Exploring an antibody interface with a Rufibacter sorting domain protein

Our target was the secretion system C-terminal sorting domain-containing protein from Rufibacter sp. DG15C.

The target sequence: MKHFILLVVVCLSFYQLPAQVRKTAPLPTDLKADAKTEAEPLTVSVFPNPTNGVINISLEGFEGKKTDLRIMNVIGNIVYREVVYDPSNHFVKSVDLNKLAKGLYYVKLDAEEYSEVRKVILR

The starting antibody Fv, with its heavy (HC) and light (LC) chains each numbered sequentially: VH: QVQLVESGPALVKPTQTLTLTCSFSGFSLSPNEGAISWIRQPPGKALEWLALINSEDMKFYSSSLKTRLTISKDTSKSQVVLTMTNMDPVDTATYYCARLAEFSDDGALALDLWGRGTLVTVSS VL: QPVLTQPPSASGTPGQRVTISCSGSSSITDDYSVSWYQQVPGTAPKLLIYGNDKRLSGVPDRFSGSKSATSASLAISGLQSEDEADYYCAAEDTSGDEPEVFGGGTKLTVL

Backbone model:
Amino acid sequence: MKHFILLVVVCLSFYQLPAQVRKTAPLPTDLKADAKTEAEPLTVSVFPNPTNGVINISLEGFEGKKTDLRIMNVIGNIVYREVVYDPSNHFVKSVDLNKLAKGLYYVKLDAEEYSEVRKVILR
Amino acid sequence: QVQLVESGPALVKPTQTLTLTCSFSGFSLSPNEGAISWIRQPPGKALEWLALINSEDMKFYSSSLKTRLTISKDTSKSQVVLTMTNMDPVDTATYYCARLAEFSDDGALALDLWGRGTLVTVSS
Amino acid sequence: QPVLTQPPSASGTPGQRVTISCSGSSSITDDYSVSWYQQVPGTAPKLLIYGNDKRLSGVPDRFSGSKSATSASLAISGLQSEDEADYYCAAEDTSGDEPEVFGGGTKLTVL
Repeated sequence: MKHFILLVVVCLSFYQLPAQVRKTAPLPTDLKADAKTEAEPLTVSVFPNPTNGVINISLEGFEGKKTDLRIMNVIGNIVYREVVYDPSNHFVKSVDLNKLAKGLYYVKLDAEEYSEVRKVILR
Repeated sequence: QVQLVESGPALVKPTQTLTLTCSFSGFSLSPNEGAISWIRQPPGKALEWLALINSEDMKFYSSSLKTRLTISKDTSKSQVVLTMTNMDPVDTATYYCARLAEFSDDGALALDLWGRGTLVTVSS
Repeated sequence: QPVLTQPPSASGTPGQRVTISCSGSSSITDDYSVSWYQQVPGTAPKLLIYGNDKRLSGVPDRFSGSKSATSASLAISGLQSEDEADYYCAAEDTSGDEPEVFGGGTKLTVL
């Protein structure tokens, strides 16, 4: 992150100071964030649903985002919990629910400002 | 003693908002001890489930009433609060709070503890 | 509208056996557990049966539950006058977001 003015200034600084620069930051001014675009959208898929025991939780676009994954029943009993510190861009996790009572479960995902809940039917 | 006690107004005018409080004692709102549900029963009629809140602050509402219902908890006071907007004479009922618990021998869920209920009459 | 269907009434004489049915769609009663509640007039409901067929501690063993694919039953053997009450089944509704759905209730009369 950073800022511009300093661009020209930065250029002038380069030949003068070694390296220690770089910077803080704001590359200058004022620049629009280089509107480069666009983070890929975050996508969550849970399948199969309904399931007979095993679900796959697929995360797309979560690369580098610490992700807290919980599966719980309706009374809030957490039956699976994992913190994925650095998921790949196409992260997939299989969770075996075969030992659990049949019924409704909820997959909750939290990653930075992203939060989502998916209902899963275990039959 | 483990118990639930409903409190709130006995009489409400049409269009007013009903606020009910479920005070529980002898247990805590936790995954091991259960969640709190609200159920109502019009005089002479069947039980109707309204809402549930669990310890993880997940909230569930009757599909037909969800635009009128809000459930919340105050863990420090051992209370769950239900608010129902735009009351109508057809909403006259006994309102119960109850605990939904998971039984360890098979993971089944059931309402194992009920309050005695509070009658709310909506004037005509 | 109720997703679980119960007969509105049932009756029997003391000593007889009475069965109350609870039926619904496969999304409600298929492999999911059913619970049963007794409500004596003027009182709150109380849990009798959970997990299709398990009696809550303190419930007399003349109460029993059973379940087939899309139907559940509460049976009361050795019927007694104090069994006169309303009886409700309940289950999860997996087609919606409702963790608990009640049947319409059965008024049991002991003749």

All structures and binding effects here came from a prediction model, so they are presumably sensible guesses, but none was measured.

A quick pass on HC p.Glu102Gln with LC p.Glu92Val predicted better binding. In CDR-H3, glutamine kept the glutamate's hydrogen bond to target Asn73 and added one to target Asn77, plausibly because an amide can donate as well as accept. In CDR-L3, valine settled against target Leu104, a nonpolar side chain that glutamate had only grazed. Either mutation could have been responsible, and both entered the parent sequence, the best design so far.

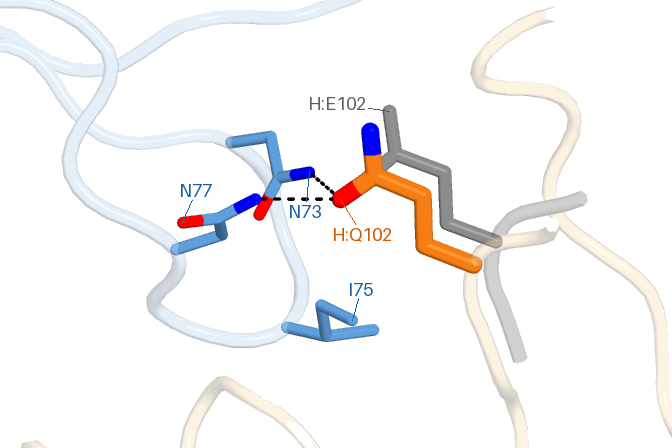
HC p.Glu102Gln, with the old side chain gray, the new one orange, and target Asn73, Ile75 and Asn77 blue. Throughout, dashed lines are the polar contacts of just the one model drawn; the description keeps to bonds found in a majority of the models.

All told, the HC p.Ala35Gly and HC p.Leu109Pro mutant was predicted to bind far more weakly. HC Ala35 in CDR-H1 and HC Leu109 in CDR-H3 had both rested on target Ile75. Glycine hardly reached it, and proline lay against target Val74 instead. Although HC Gln102 picked up contact with that isoleucine, losing its nonpolar neighbours probably mattered, as might the altered backbone flexibility. The parent sequence stayed.

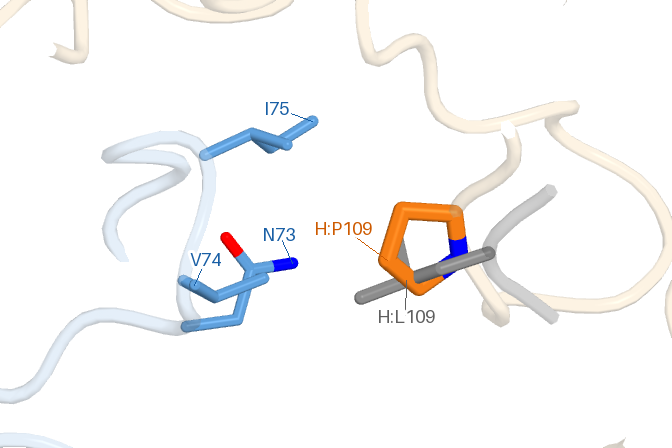
HC p.Leu109Pro with target Asn73, Val74 and Ile75.

Binding-wise, the HC p.Asn54Ser and HC p.Leu109Phe mutant was modelled as impaired. In CDR-H2, serine still touched target Ile75 but lost the asparagine's hydrogen bond to the backbone of target Val74. Phenylalanine spread across target Asn73, Val74 and Ile75, and the antibody shifted. Serine may have been too short, or the ring too bulky, and neither was kept.

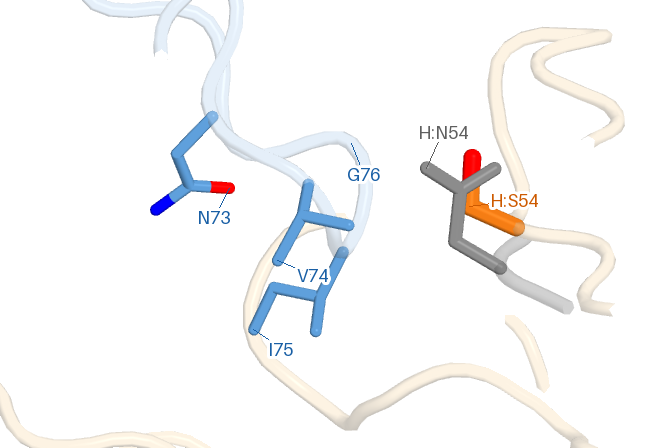
HC p.Asn54Ser beside target Asn73 through Gly76.

A first look at HC p.Leu100Asp with HC p.Gly107Trp, both in CDR-H3, left predicted binding about the same. Aspartate lay against target Ile75 as leucine had. Glycine had just brushed target Ala101, whereas tryptophan covered target Val79, Leu100 and Ala101. Perhaps that extra packing offset the cost of a charge beside isoleucine, or perhaps neither mattered much. The pair was not carried forward.

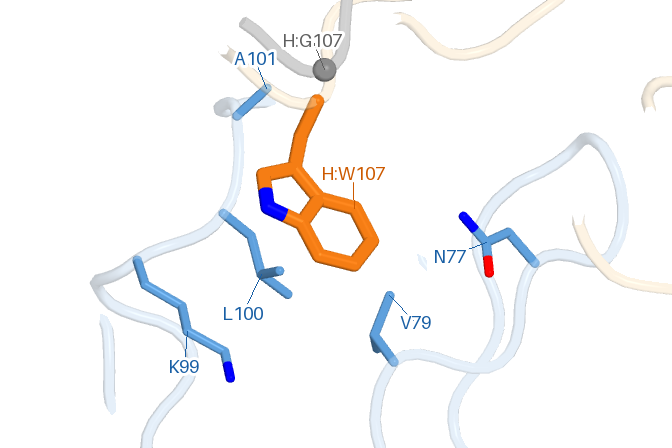
HC p.Gly107Trp with target residues including Val79, Leu100 and Ala101.

Taken together, HC p.Phe60Tyr and HC p.Leu109Tyr weakened computed binding and were dropped. The CDR-H2 tyrosine retained phenylalanine's contacts with target Val74 and Tyr106. HC Tyr109 extended beyond target Ile75 to Val74 and hydrogen-bonded to target Asn73, but HC Gln102 lost its bond to target Asn77. A ring at HC position 109 may have crowded its neighbours, though the new hydroxyl at HC position 60 could also have carried a cost.

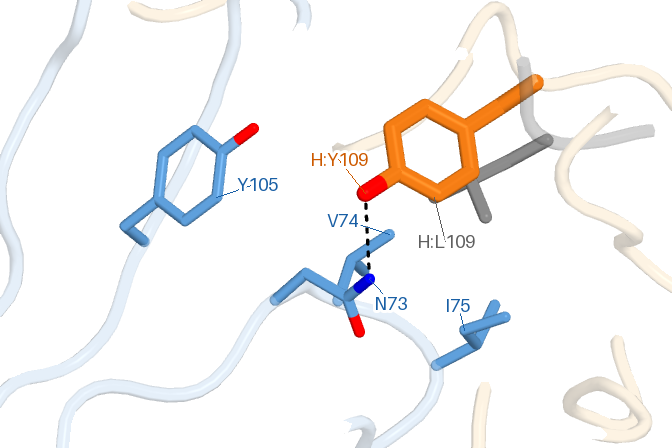
HC p.Leu109Tyr with target Asn73, Val74, Ile75 and Tyr105.

As for binding, the LC p.Asp30Glu and LC p.Gly96Leu mutant was predicted to be essentially unchanged. The CDR-L1 mutation gave up contact with target Arg123, and the CDR-L3 mutation gave up a backbone hydrogen bond to target Lys119. That lysine also lost its salt bridge to LC Asp97, while HC Leu52 gained contact with target Val74. The lost interactions seemed dispensable or compensated, and the parent sequence stood.

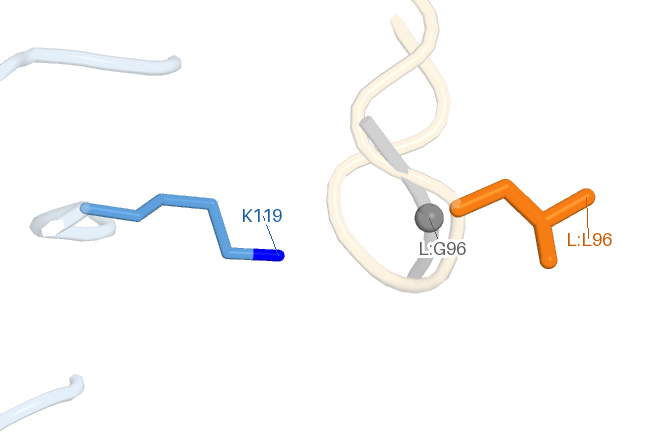
LC p.Gly96Leu with target Lys119.

On a quick pass, LC p.Asp30Asn with LC p.Val92Phe seemed to hurt modelled binding. Asparagine lost the contact with target Arg123, and phenylalanine lost valine's contact with target Leu104. The antibody repositioned, with LC Tyr32 leaving target Lys102 and Gly103. One reading was that the ring could not fit where compact valine had. Both mutations were set aside.

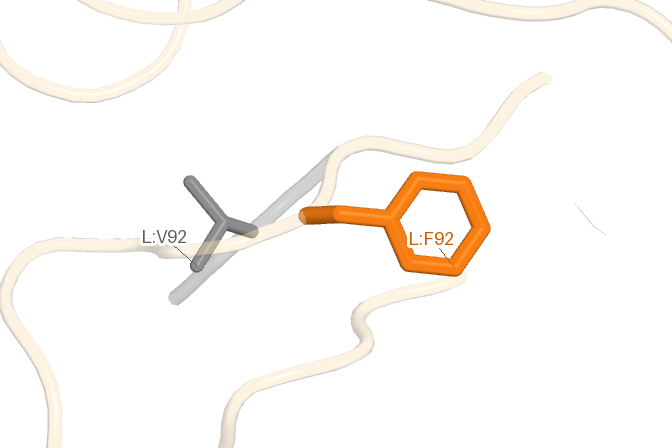
LC p.Val92Phe, with the old binder laid onto the new pose.

Overall, the HC p.Phe60Gly and LC p.Asp31Val mutant was expected to bind more weakly, and it was discarded. Glycine removed the ring that had lain against target Val74 and Tyr106, leaving only a glancing contact with the latter. HC Leu52 and HC Met58 made new contacts, apparently without repaying the loss. In CDR-L1, valine lost aspartate's faint touch on target Lys102, and LC packing on target Gly103 and Leu104 also fell away, so either chain could have contributed.

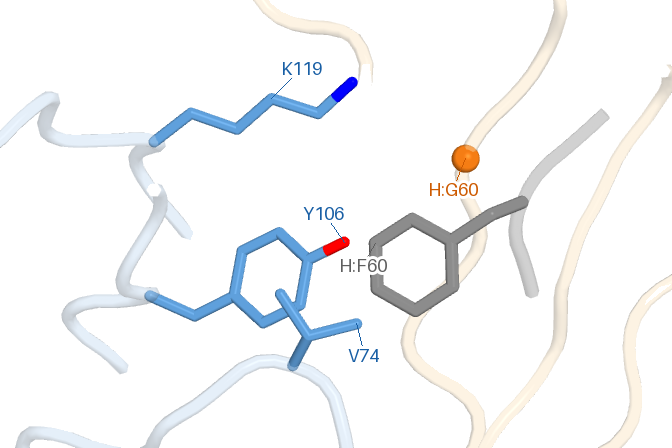
HC p.Phe60Gly with target Val74, Tyr106 and Lys119.

Binding-wise, the HC p.Asn54Pro and HC p.Glu56Lys mutant was severely impaired in the prediction and was not kept. The antibody could not be placed reliably, so there were no new contacts to interpret. In the parent sequence, HC Asn54 had bonded to the backbone of target Val74, while its CDR-H2 neighbour HC Glu56 had formed a salt bridge with target Arg70. Proline lacked the hydrogen-bond donor, and lysine would presumably have repelled the arginine.

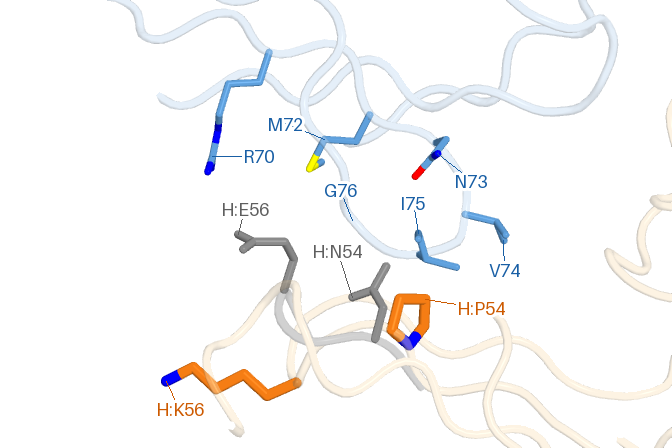
HC p.Asn54Pro and HC p.Glu56Lys laid onto the earlier design's pose, with target Arg70 and Met72 through Gly76.

A quick look at HC p.Leu52Trp with HC p.Glu56Asp predicted a large loss of binding. Aspartate kept glutamate's salt bridge to target Arg70 and its contact with target Met72, and even added a bridge to target Lys108. Tryptophan, also in CDR-H2, pressed on target Val74, which leucine had scarcely reached, while HC Phe60 and LC Pro99 lost their hold on it. The big ring may have displaced better partners, although the shorter acid could not be cleared of blame. Neither mutation went forward.

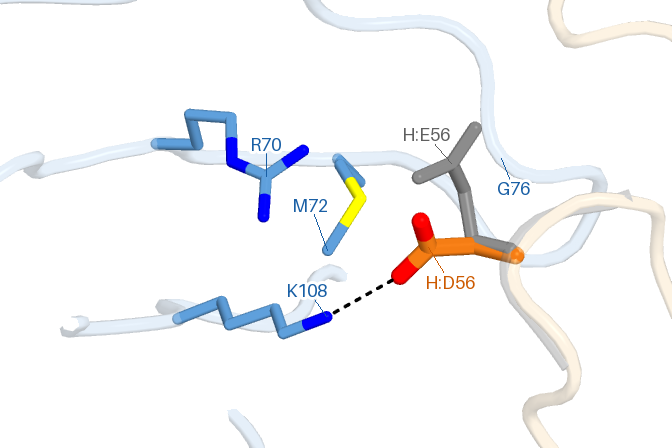
HC p.Glu56Asp with target Arg70, Met72, Gly76 and Lys108.

All told, the HC p.Ala35Ile and LC p.Tyr32Glu mutant was computed to bind much like the parent sequence, which stayed in place. Isoleucine preserved alanine's contact with target Ile75, while glutamate in CDR-L1 lost tyrosine's packing on target Lys102 and Gly103. The antibody shifted, and HC Ser55 gained hydrogen bonds to the backbone of target Ile75, while polar links to target Asn77 and Lys119 disappeared. Gains and losses may have cancelled.

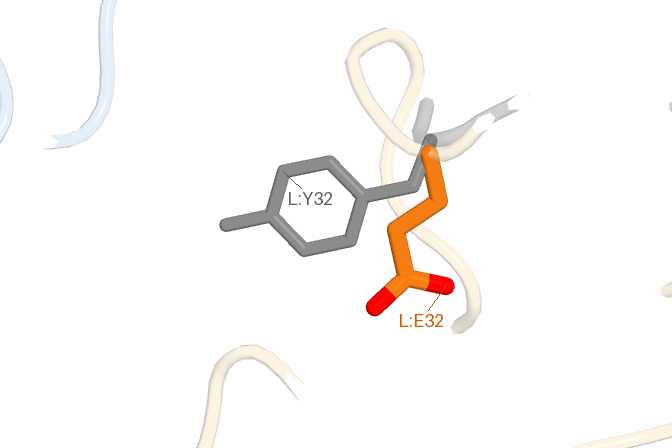
LC p.Tyr32Glu, with the old binder superimposed on the new pose.

In binding terms, the HC p.Ala108Val and LC p.Thr94Val mutant was predicted to be improved. In CDR-L3, valine kept threonine's contacts with target Leu104 and Ile121, adding target Gly103 and a backbone hydrogen bond to target Lys119. Exchanging a hydroxyl for a methyl plausibly suited this nonpolar patch. In CDR-H3, where alanine had made no lasting contact, valine just reached target Ala101, and nearby HC Asp106 gained packing on target Leu100. The effects could not be separated, and both mutations joined the parent sequence.

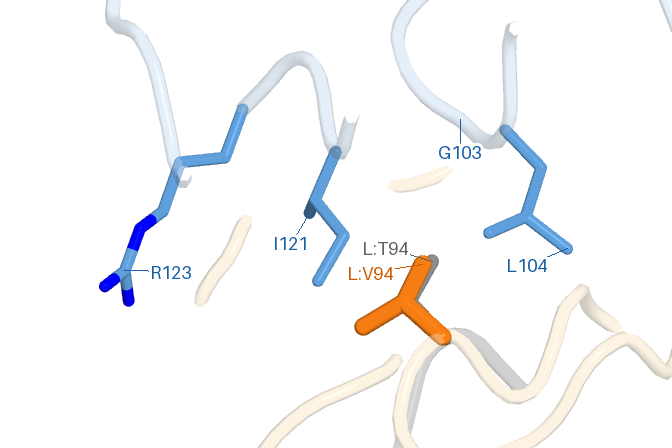
LC p.Thr94Val with target Gly103, Leu104, Ile121 and Arg123.

At a glance, LC p.Asp30Tyr with LC p.Tyr32Phe seemed binding-neutral in the model. Phenylalanine matched tyrosine's contacts with target Lys102, Gly103 and Arg123, suggesting that the hydroxyl added little. LC Tyr30 gave up the salt bridge that aspartate now made with target Arg123, with no evident net penalty. The parent sequence was retained.

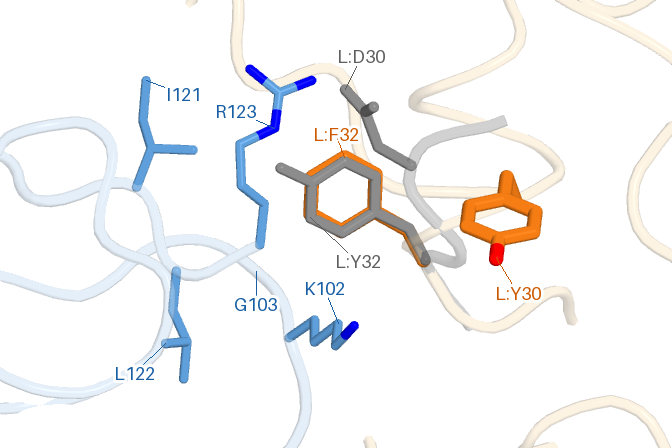
LC p.Tyr32Phe and LC p.Asp30Tyr with target residues including Lys102, Gly103 and Arg123.

On balance, the HC p.Pro31Leu and HC p.Val108Ile mutant was predicted to bind about as before, and it was not adopted. In CDR-H1, leucine lost proline's contacts with target Gly76 and Asn77, though HC Glu56 picked up target Met72 and Gly76. Isoleucine only skimmed target Ala101, as valine had. Both positions appeared peripheral.

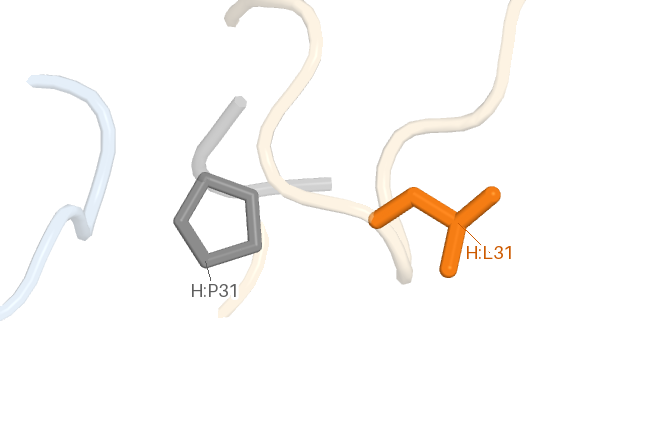
HC p.Pro31Leu, with the old binder laid onto the new pose.

Binding-wise, the LC p.Asp30Asn and LC p.Asp31Thr mutant was modelled as roughly unchanged and was left behind. The aspartates had formed salt bridges with target Arg123 and Lys102, respectively. Asparagine made no persistent contact, while threonine lay against both basic residues. The bridges probably contributed little, as is common when water competes for surface charges.

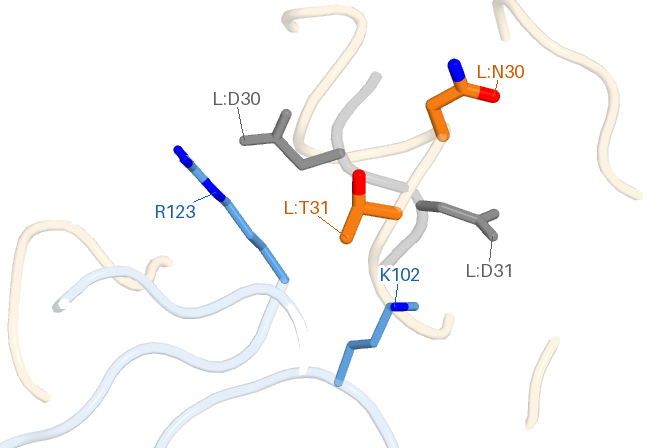
LC p.Asp31Thr and LC p.Asp30Asn with target Lys102 and Arg123.

A quick pass on HC p.Asn54Tyr with HC p.Asp106Lys predicted much poorer binding, and neither was kept. No trustworthy arrangement of the complex emerged, so only the old contacts offered clues. Tyrosine replaced the small amide bonded to the backbone of target Val74, and may not have fitted. Lysine reversed the charge of a CDR-H3 residue that had touched target Leu100 and shared a backbone hydrogen bond with target Ala101. Either could have done the damage.

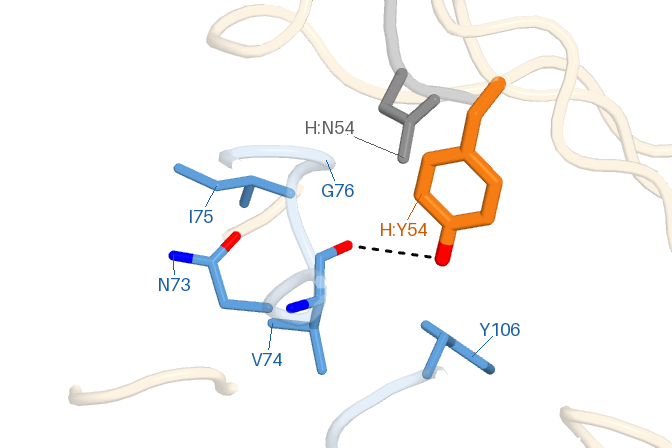
HC p.Asn54Tyr with target Asn73 through Gly76 and Tyr106.

The best design therefore carried HC p.Glu102Gln, HC p.Ala108Val, LC p.Glu92Val and LC p.Thr94Val. It was predicted to bind far better than the starting antibody, with a confidently modelled interface.

Its sequence: VH: QVQLVESGPALVKPTQTLTLTCSFSGFSLSPNEGAISWIRQPPGKALEWLALINSEDMKFYSSSLKTRLTISKDTSKSQVVLTMTNMDPVDTATYYCARLAQFSDDGVLALDLWGRGTLVTVSS VL: QPVLTQPPSASGTPGQRVTISCSGSSSITDDYSVSWYQQVPGTAPKLLIYGNDKRLSGVPDRFSGSKSATSASLAISGLQSEDEADYYCAAVDVSGDEPEVFGGGTKLTVL

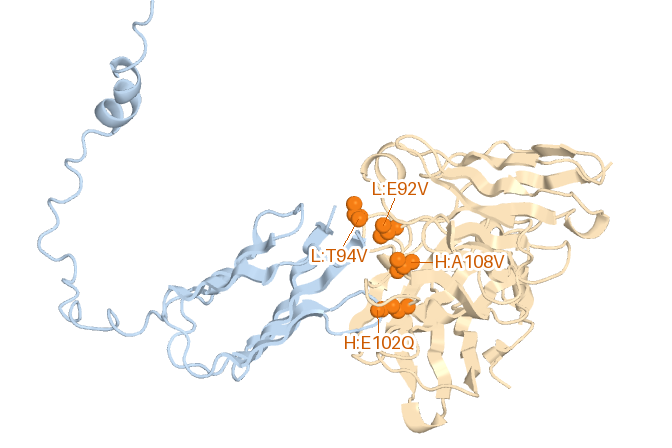
The whole final complex, with the target pale blue, the binder pale orange and side chains that differ from the start as orange spheres.

So what did this target want? Because mutations came in pairs, each preference remained an inference. The predictions favored closely fitted nonpolar side chains around one target loop, with HC Ala35, Leu100 and Leu109 on target Ile75, and HC Phe60 and LC Pro99 on target Val74. Around them, they favored specific polar partners: HC Asn54 for the loop's backbone, HC Gln102 for target Asn73 and Asn77, and acidic HC Glu56 for target Arg70. On the patch around target Leu104 and Ile121, they favored compact, nonpolar LC Val92 and Val94.

The predictions tolerated several changes in CDR-L1, even the loss of its salt bridges. They argued against replacing HC Asn54, Glu56 or Phe60, putting proline or an aromatic ring at HC position 109, and adding large rings at HC position 52 or LC position 92. Near target Val74 and Ile75, they favored preserving the fit over adding contacts with bulky rings.